The binder, a nanobody, covers a patch of helices and loops on a MarR family winged helix-turn-helix transcriptional regulator from an unclassified Rhizobium. The surface mixes small hydrophobic side chains with polar and charged ones.

Target sequence: MSQSLYDQMNLLTRKVRKVFDHHARARGITLARGRLLRLLGAASEGLPQNVIAQEIEVEGPTLVRMLDGLEAQGYLFRESDPGDRRVKLVRLTEEGRRQSAEVEALAQAFRARLQEGLAPEDVAAFERVIVMMSKNVEALA

Starting nanobody: QVQLQESGGGLVQPGGSLRLSCAASGSFVSDYLVGWYRQPPGKQREWVATINTNGNLFYADSVKGRFAISRDNAKNTVYLQMNDLKPEDTAVYYCNAINPRGESWGQGTQVTVSS

The predicted pose of the binder on its target:
């Protein structure tokens, strides 16, 4: 694989994130808030706060402020693990799941715009390339 | 989506060890936030441990120091090494995988810690 190809993939990913963040902010959703809602929307049993902080790449105090805000809006709640542990599991409310679905729809619409003009066979070929490169990376581990 | 199959459960005496396996197929396990959960008899399912896509490890306080989660990408499998097992560790253990495309659960494997 050419170093130029790998570098171009990295640059594309950064450009996509920047443009998506711009579109999300126009709808009042920061990148971090969007990532949080999408992550929690996938998780049926809730997730511990420290796992969430690492997954969306924010510091613990920042996450706490985000969670406080979303809880005040009625989008999520926190519950302690049984037995009064310090572990807080975060779960979406029904309204929070609707907000998560809105973020997912925005991401889907954005992905559709990225794929305009691509032939289905080119998309399928790209997906195969990603799978093969993933296998190669795992073999190097 | 990813399919998960747990194995390695069984009956063990207190203080003993077991290693649970969560074999993934249909997708790479390393692309997922992978967790172990457990459901004790008559209780709600509770979180045990998580390994994220970057390889960071997280544990519930009740198992920290006794359990170790790990991932073998070549075998597409996540493990839970359980040492110094106690009767309160008795539960059905479930593997869970989450990414932006969705969530998958295994069928569960029974762990019983009894004299």
């Amino acid at each position: 694989m050419s170093q130029s190809l790998y570098d171009q993939m990295n640059l594309l990913t950064r450009k996509v994130r920047k443009v998506f963040d711009h579109h999300a902010r126009a709808r009042g959703i920061t990148l971090a808030r969007g990532r949080l809602l999408r992550l929690l929307g996938a998780a049926s049993e809730g997730l511990p706060q420290n796992v969430i902080a690492q997954e969306i790449e924010v510091e613990g105090p920042t996450l706490v402020r985000m969670l406080d805000g979303l809880e005040a809006q009625g989008y999520l709640f926190r519950e302690s693990d049984p037995g009064d542990r310090r572990v807080k599991l975060v779960r979406l409310t029904e309204e929070g799941r609707r907000q998560s679905a809105e973020v997912e729809a925005l991401a889907q619409a954005f992905r559709a715009r990225l794929q305009e003009g691509l032939a289905p066979e080119d998309v399928a070929a790209f997906e195969r390339v990603i799978v093969m490169m993933s296998k190669n990376v795992e073999a190097l581990a | 989506q990813v399919q998960l199959q747990e194995s390695g459960g069984g009956l063990v005496q207190p203080g003993g060890s077991l290693r649970l396996s969560c074999a993934a197929s249909g997708s790479f396990v390393s692309d997922y936030l992978v967790g172990w959960y457990r459901q004790p008899p008559g209780k709600q399912r509770e979180w045990v441990a998580t390994i994220n896509t970057n390889g960071n490890l997280f544990y519930a306080d009740s198992v920290k120091g006794r359990f170790a989660i790990s991932r073998d990408n070549a075998k597409n499998t996540v493990y839970l090494q359980m040492n110094d097992l106690k009767p309160e560790d008795t539960a059905v253990y479930y593997c869970n995988a989450i990414n932006p495309r969705g969530e998958s659960w295994g069928q569960g494997t029974q762990v019983t810690v009894s004299s």

Structures and outcomes are computed rather than measured, with each mutation's effect inferred from how a structure prediction model scores the interface. Numbering runs sequentially along each chain, and residues belong to the binder unless marked as the target's. Each trial is compared with the parent, the best design so far.

## Trial 1: positions 28, 30, 33 and 56

The variant has tyrosine in place of Phe28, aspartate in place of Ser30, tryptophan in place of Leu33 and arginine in place of Asn56. On the target, Phe28 touches Val131 and Lys135, Leu33 touches Leu47, Val51 and Glu55, and Ser30 and Asn56 hydrogen-bond to Glu138 and Gln54, respectively.

It is far inferior by the score and is dropped. The model cannot place it reliably, but crowding by tryptophan and repulsion between aspartate and target Glu138 are plausible causes.

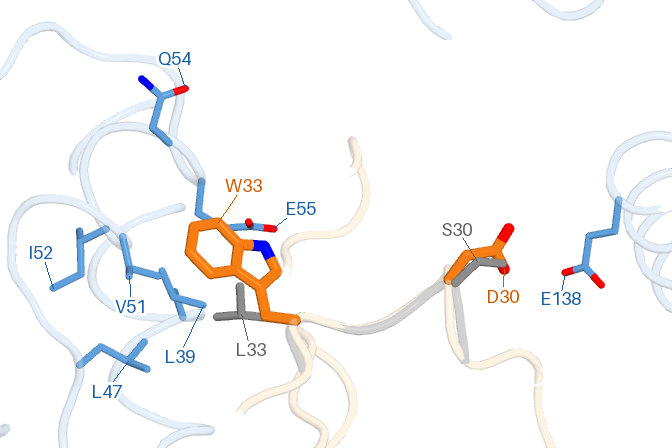
Tryptophan in place of Leu33 and aspartate in place of Ser30, overlaid on the parent's pose near target Val51, Glu55 and Glu138, with old side chains gray, new ones orange and target residues blue. Here and below, any dashes link polar atoms that lie close in one sampled model; the text goes by what most predictions agree on, which may be fewer bonds.

## Trial 2: positions 30, 56, 58 and 100

Glutamate goes in place of Ser30, histidine in place of Asn56, lysine in place of Phe58 and tyrosine in place of Pro100. Phe58 rests on target Asn50, Val51 and Gln54, while Pro100 grazes target Arg38 and Glu104.

Predicted binding is about unchanged, so the parent stays. His56 and Lys58 preserve the old contacts, Glu30 loses target Glu138, and Tyr100 meets target Arg38 and Leu39. Gains, including new hydrogen bonds from Thr53 and Asn54, may offset the loss.

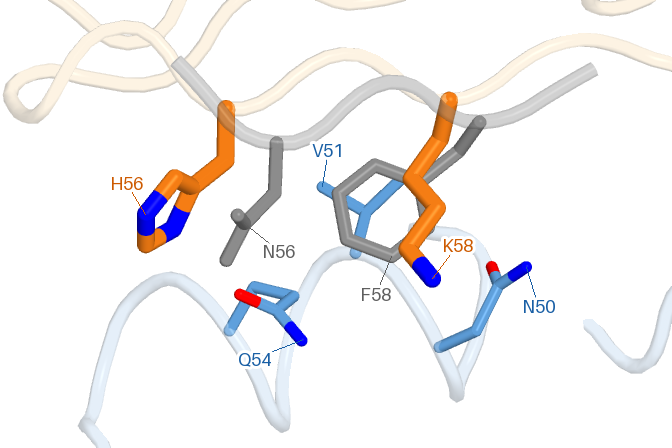
Lysine in place of Phe58 and histidine in place of Asn56, beside target Asn50, Val51 and Gln54.

## Trial 3: positions 30 and 50

The mutations are asparagine in place of Ser30, the partner of target Glu138, and aspartate in place of Thr50, which lies against target Val51.

By the model, this design is much less likely to bind, and it is discarded. Its placement is uncertain, though burying a carboxylate against valine would probably be costly.

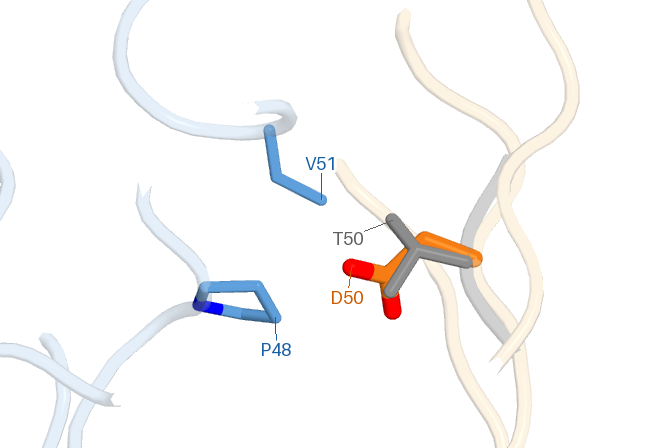
Aspartate in place of Thr50, overlaid on the parent's pose near target Pro48 and Val51.

## Trial 4: positions 98 and 103

CDR3 takes valine in place of Ile98 and arginine in place of Glu103. Ile98 touches target Ala42 and Ala43, and Glu103 hydrogen-bonds to the backbone and side chain of target Ser44.

The result is a far poorer predicted binder and is not kept. No dependable pose emerges. Arginine's side chain cannot accept hydrogen bonds as glutamate's does, which may explain the decline.

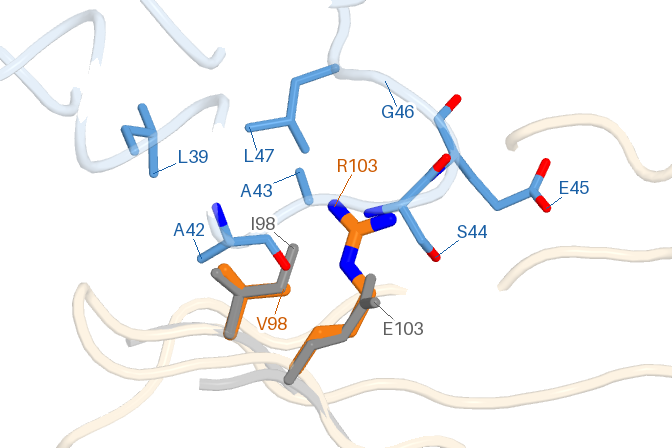
Arginine in place of Glu103 and valine in place of Ile98, overlaid on the parent's pose near target Ala42, Ala43 and Ser44.

## Trial 5: positions 100 and 103

This trial puts glutamate in place of Pro100, near target Arg38 and Glu104, and tryptophan in place of Glu103, the partner of target Ser44.

By the score it is far inferior, and the parent stands. Its contacts cannot be read with confidence, but losing the carboxylate at 103 is again a suspect.

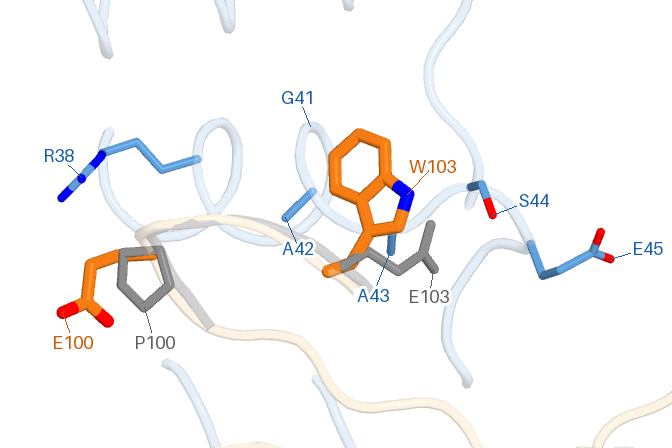
Tryptophan in place of Glu103 and glutamate in place of Pro100, overlaid on the parent's pose near target Arg38 and Ser44.

## Trial 6: positions 52 and 56

CDR2 takes threonine in place of Asn52, which skims target Gln54 and Glu55, and serine in place of Asn56, which hydrogen-bonds to target Gln54.

The variant is a better predicted binder and becomes the parent. Both new residues pack against target Gln54, and Ser56 keeps the hydrogen bond. Thr53 now engages target Glu55 through backbone and side chain, suggesting that shorter neighbors let the loop settle closer.

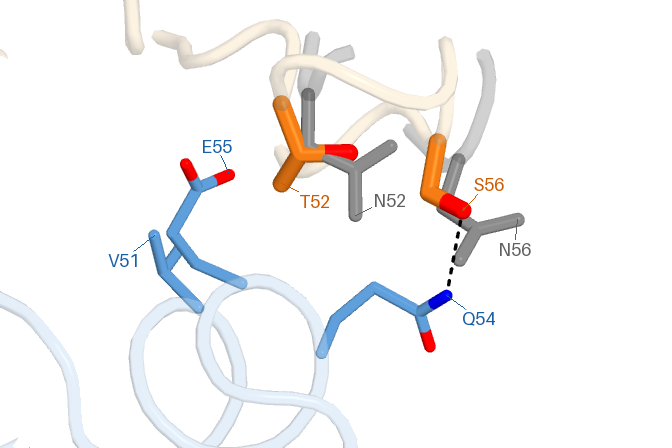
Threonine in place of Asn52 and serine in place of Asn56, beside target Val51, Gln54 and Glu55.

## Trial 7: positions 28, 31 and 101

Leucine goes in place of Phe28, asparagine in place of Asp31 and tyrosine in place of Arg101. Of the old residues, only Phe28 makes steady contact, here with target Val131 and Ser134.

The model rates this design more likely to bind, and all three mutations carry forward. Tyr101 reaches target Arg111, but Leu28 makes only glancing contact, Asn31 stays free and Asn73 loses a hydrogen bond to target Glu138. These contacts do not clearly explain the gain.

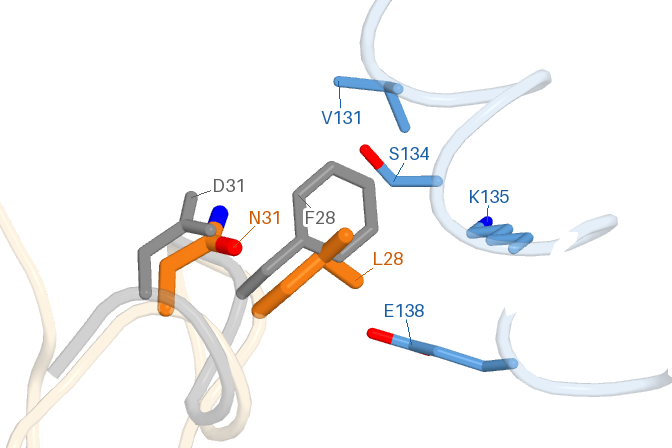
Leucine in place of Phe28 and asparagine in place of Asp31, with target Val131, Ser134, Lys135 and Glu138.

## Trial 8: positions 52, 56 and 58

The variant has aspartate in place of Thr52, asparagine in place of Ser56 and tyrosine in place of Phe58. All three old residues touch target Gln54.

It proves far inferior by the score and is dropped. Their packing on target Gln54 largely disappears, and Asp52 sits close to target Glu55. Repulsion between these acids probably contributes.

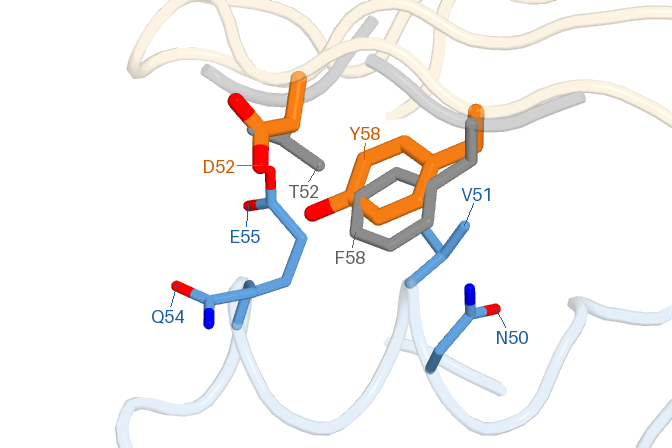
Tyrosine in place of Phe58 and aspartate in place of Thr52, with target Asn50, Val51, Gln54 and Glu55.

## Trial 9: positions 33 and 53

Phenylalanine goes in place of Leu33, which lies on target Leu47, Val51 and Glu55, and serine in place of Thr53, which bonds to that glutamate.

Binding is much less likely by the model, so the parent stays. Phe33 misses target Leu47, Ser53 has no lasting contact and Tyr37 leaves target Glu45. Despite new contacts from Asn54 and Ile98, the larger ring or the missing threonine methyl may spoil the fit.

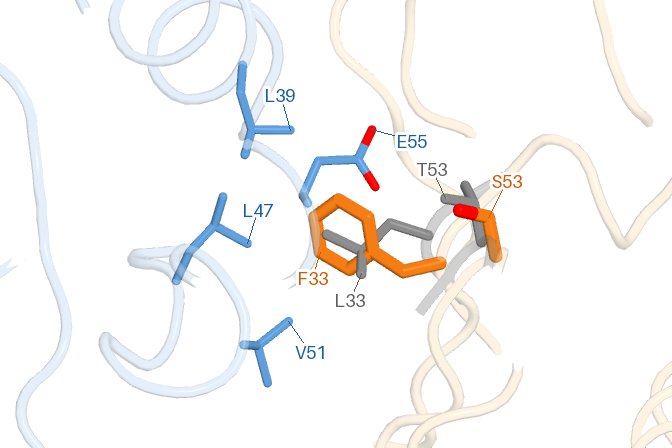
Phenylalanine in place of Leu33 and serine in place of Thr53, with target Leu47, Val51 and Glu55.

## Trial 10: positions 54 and 100

The mutations are aspartate in place of Asn54, which brushes target Gln54, and serine in place of Pro100, at the edge of target Arg38 and Glu104.

The score is essentially level, and neither is kept. Asp54 gains packing and a hydrogen bond with target Gln54, while Ser100 remains peripheral. The new bond may merely repay the cost of displacing water.

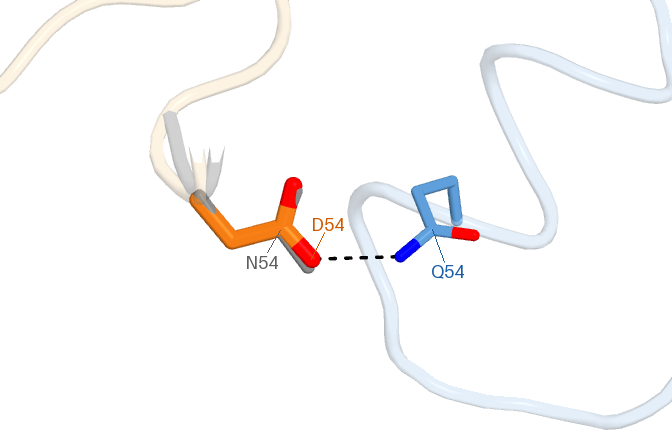
Aspartate in place of Asn54, beside target Gln54.

## Trial 11: positions 52, 101 and 103

This trial puts isoleucine in place of Thr52, phenylalanine in place of Tyr101 and alanine in place of Glu103. Their main target partners are Gln54, Arg111 and Ser44, respectively.

A poorer predicted binder results, and the parent stands. Ile52 adds packing on target Glu55, but Phe101 makes only faint contact, Ala103 loses target Ser44 and Ser56 loses target Gln54. The added hydrophobic contact apparently cannot replace the missing hydrogen bonds.

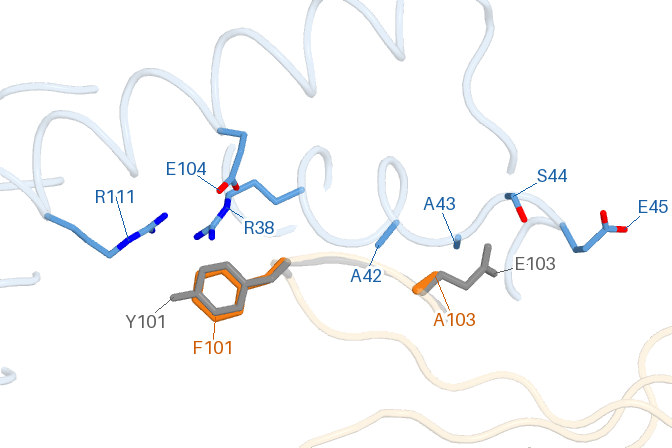
Alanine in place of Glu103 and phenylalanine in place of Tyr101, with target Ala42, Ser44 and Arg111.

## Trial 12: positions 28 and 103

Valine goes in place of Leu28, which skims target Val131, Ser134 and Lys135, and arginine in place of Glu103, bonded to target Ser44.

The design is far inferior by the score and is discarded. Val28 rests on target Ser134 and some contacts appear elsewhere, but position 103 and Trp105 both lose their hydrogen bonds to target Ser44. That loss is the likeliest cause.

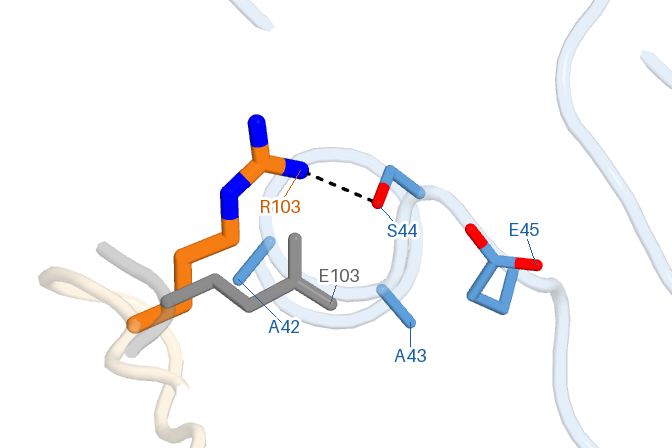
Arginine in place of Glu103, with target Ala42, Ala43, Ser44 and Glu45.

## Trial 13: positions 56, 98 and 101

The variant has phenylalanine in place of Ser56, leucine in place of Ile98 and asparagine in place of Tyr101. On the target, the first touches Gln54, the second Ala42 and Ala43, and the third Arg111.

By the model it is about as likely to bind as the parent, which stays. Phe56 packs without a hydrogen bond, Leu98 adds target Leu39 and Leu47, and Asn101 switches to bonding with target Arg38. These exchanges seem to cancel.

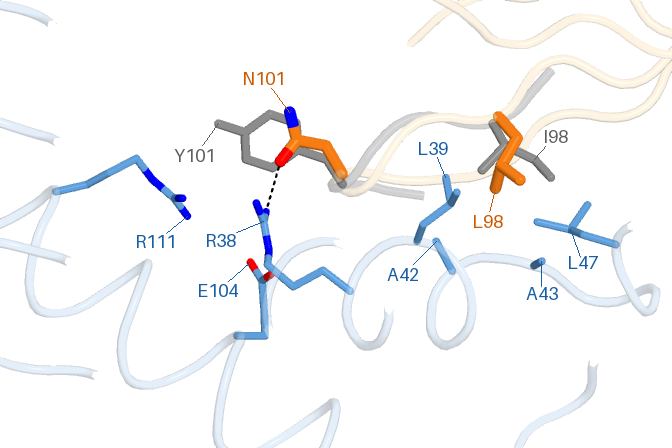
Leucine in place of Ile98 and asparagine in place of Tyr101, with target Arg38, Leu39, Leu47 and Arg111.

## Trial 14: positions 33 and 53

The mutations are tyrosine in place of Leu33 and asparagine in place of Thr53. Both old residues contact target Glu55, and Leu33 also covers target Leu47 and Val51.

This is a much poorer predicted binder and is dropped. Tyr33 hydrogen-bonds to target Glu55 but loses target Leu47, Asn53 disengages, and Tyr37 and Arg45 release target Glu45. The new bonds probably cannot compensate for the disturbed fit.

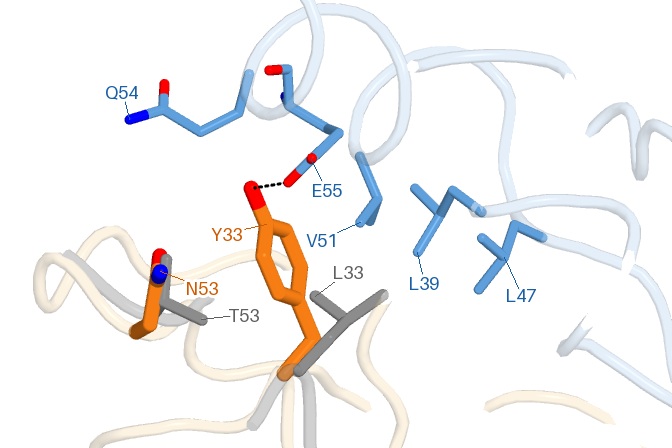
Tyrosine in place of Leu33 and asparagine in place of Thr53, with target Leu47, Val51 and Glu55.

## Trial 15: positions 57, 58, 100 and 102

Threonine goes in place of Leu57, asparagine in place of Phe58, glycine in place of Pro100 and serine in place of Gly102. Only Phe58 has firm contacts, with target Asn50, Val51 and Gln54.

The variant is superior by the score, and all four mutations are kept. Asn58 hydrogen-bonds to target Asn50 and Gln54 while still touching Val51, and Tyr101 settles onto target Arg38, Gly41 and Ser100. The other new residues make little contact, and Ser56 and Trp105 lose hydrogen bonds. Better polar matching at 58 and a more flexible CDR3 may both help.

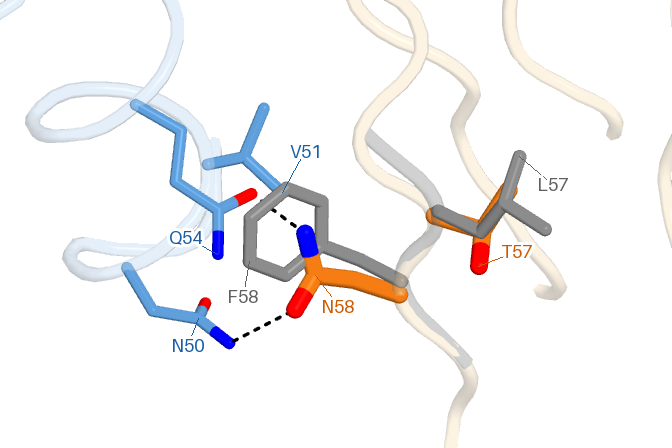
Asparagine in place of Phe58 and threonine in place of Leu57, with target Asn50, Val51 and Gln54.

## The resulting design

The best design combines the mutations of trials 6, 7 and 15. It is a far better predicted binder than the start, with a confidently modelled interface.

Final sequence: QVQLQESGGGLVQPGGSLRLSCAASGSLVSNYLVGWYRQPPGKQREWVATITTNGSTNYADSVKGRFAISRDNAKNTVYLQMNDLKPEDTAVYYCNAINGYSESWGQGTQVTVSS

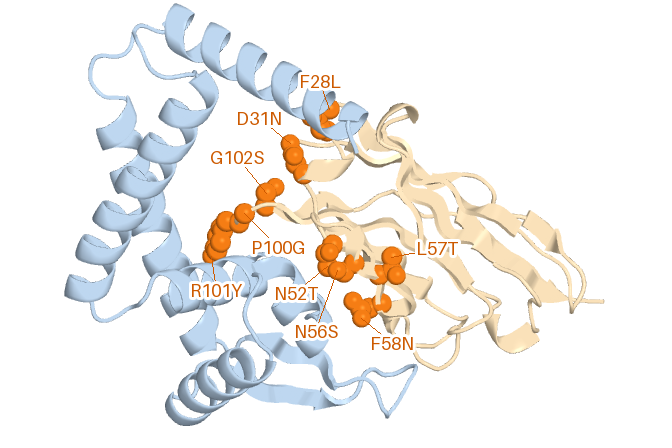
The whole final complex, with the target pale blue, the binder pale orange and side chains that differ from the start as orange spheres.

## What the predictions favor

Mutations always come in groups here, so preferences at single positions are inferences. The predictions favor modest side chains over target Leu47 and Val51, with leucine at 33 and threonine at 50. Around them they favor compact, neutral polar residues: threonines at 52 and 53 against target Glu55, and asparagine at 58 for target Asn50 and Gln54. Serine suits 56, although that position, like 100, tolerates varied side chains.

In CDR3, they favor glutamate at 103 to accept hydrogen bonds from target Ser44, since every variant lacking it is a poorer predicted binder. An aliphatic residue at 98 and tyrosine at 101 supply packing. Ser30 bonds to target Glu138, while the framework, untested here, sets Trp47 on target Pro48 and Val87 and pairs Arg45 and Asp61 with target Glu45 and Arg86.

The predictions argue against aromatic rings at 33, aspartate at 50 or 52, and replacing Thr53 or Glu103, even when new contacts appear elsewhere.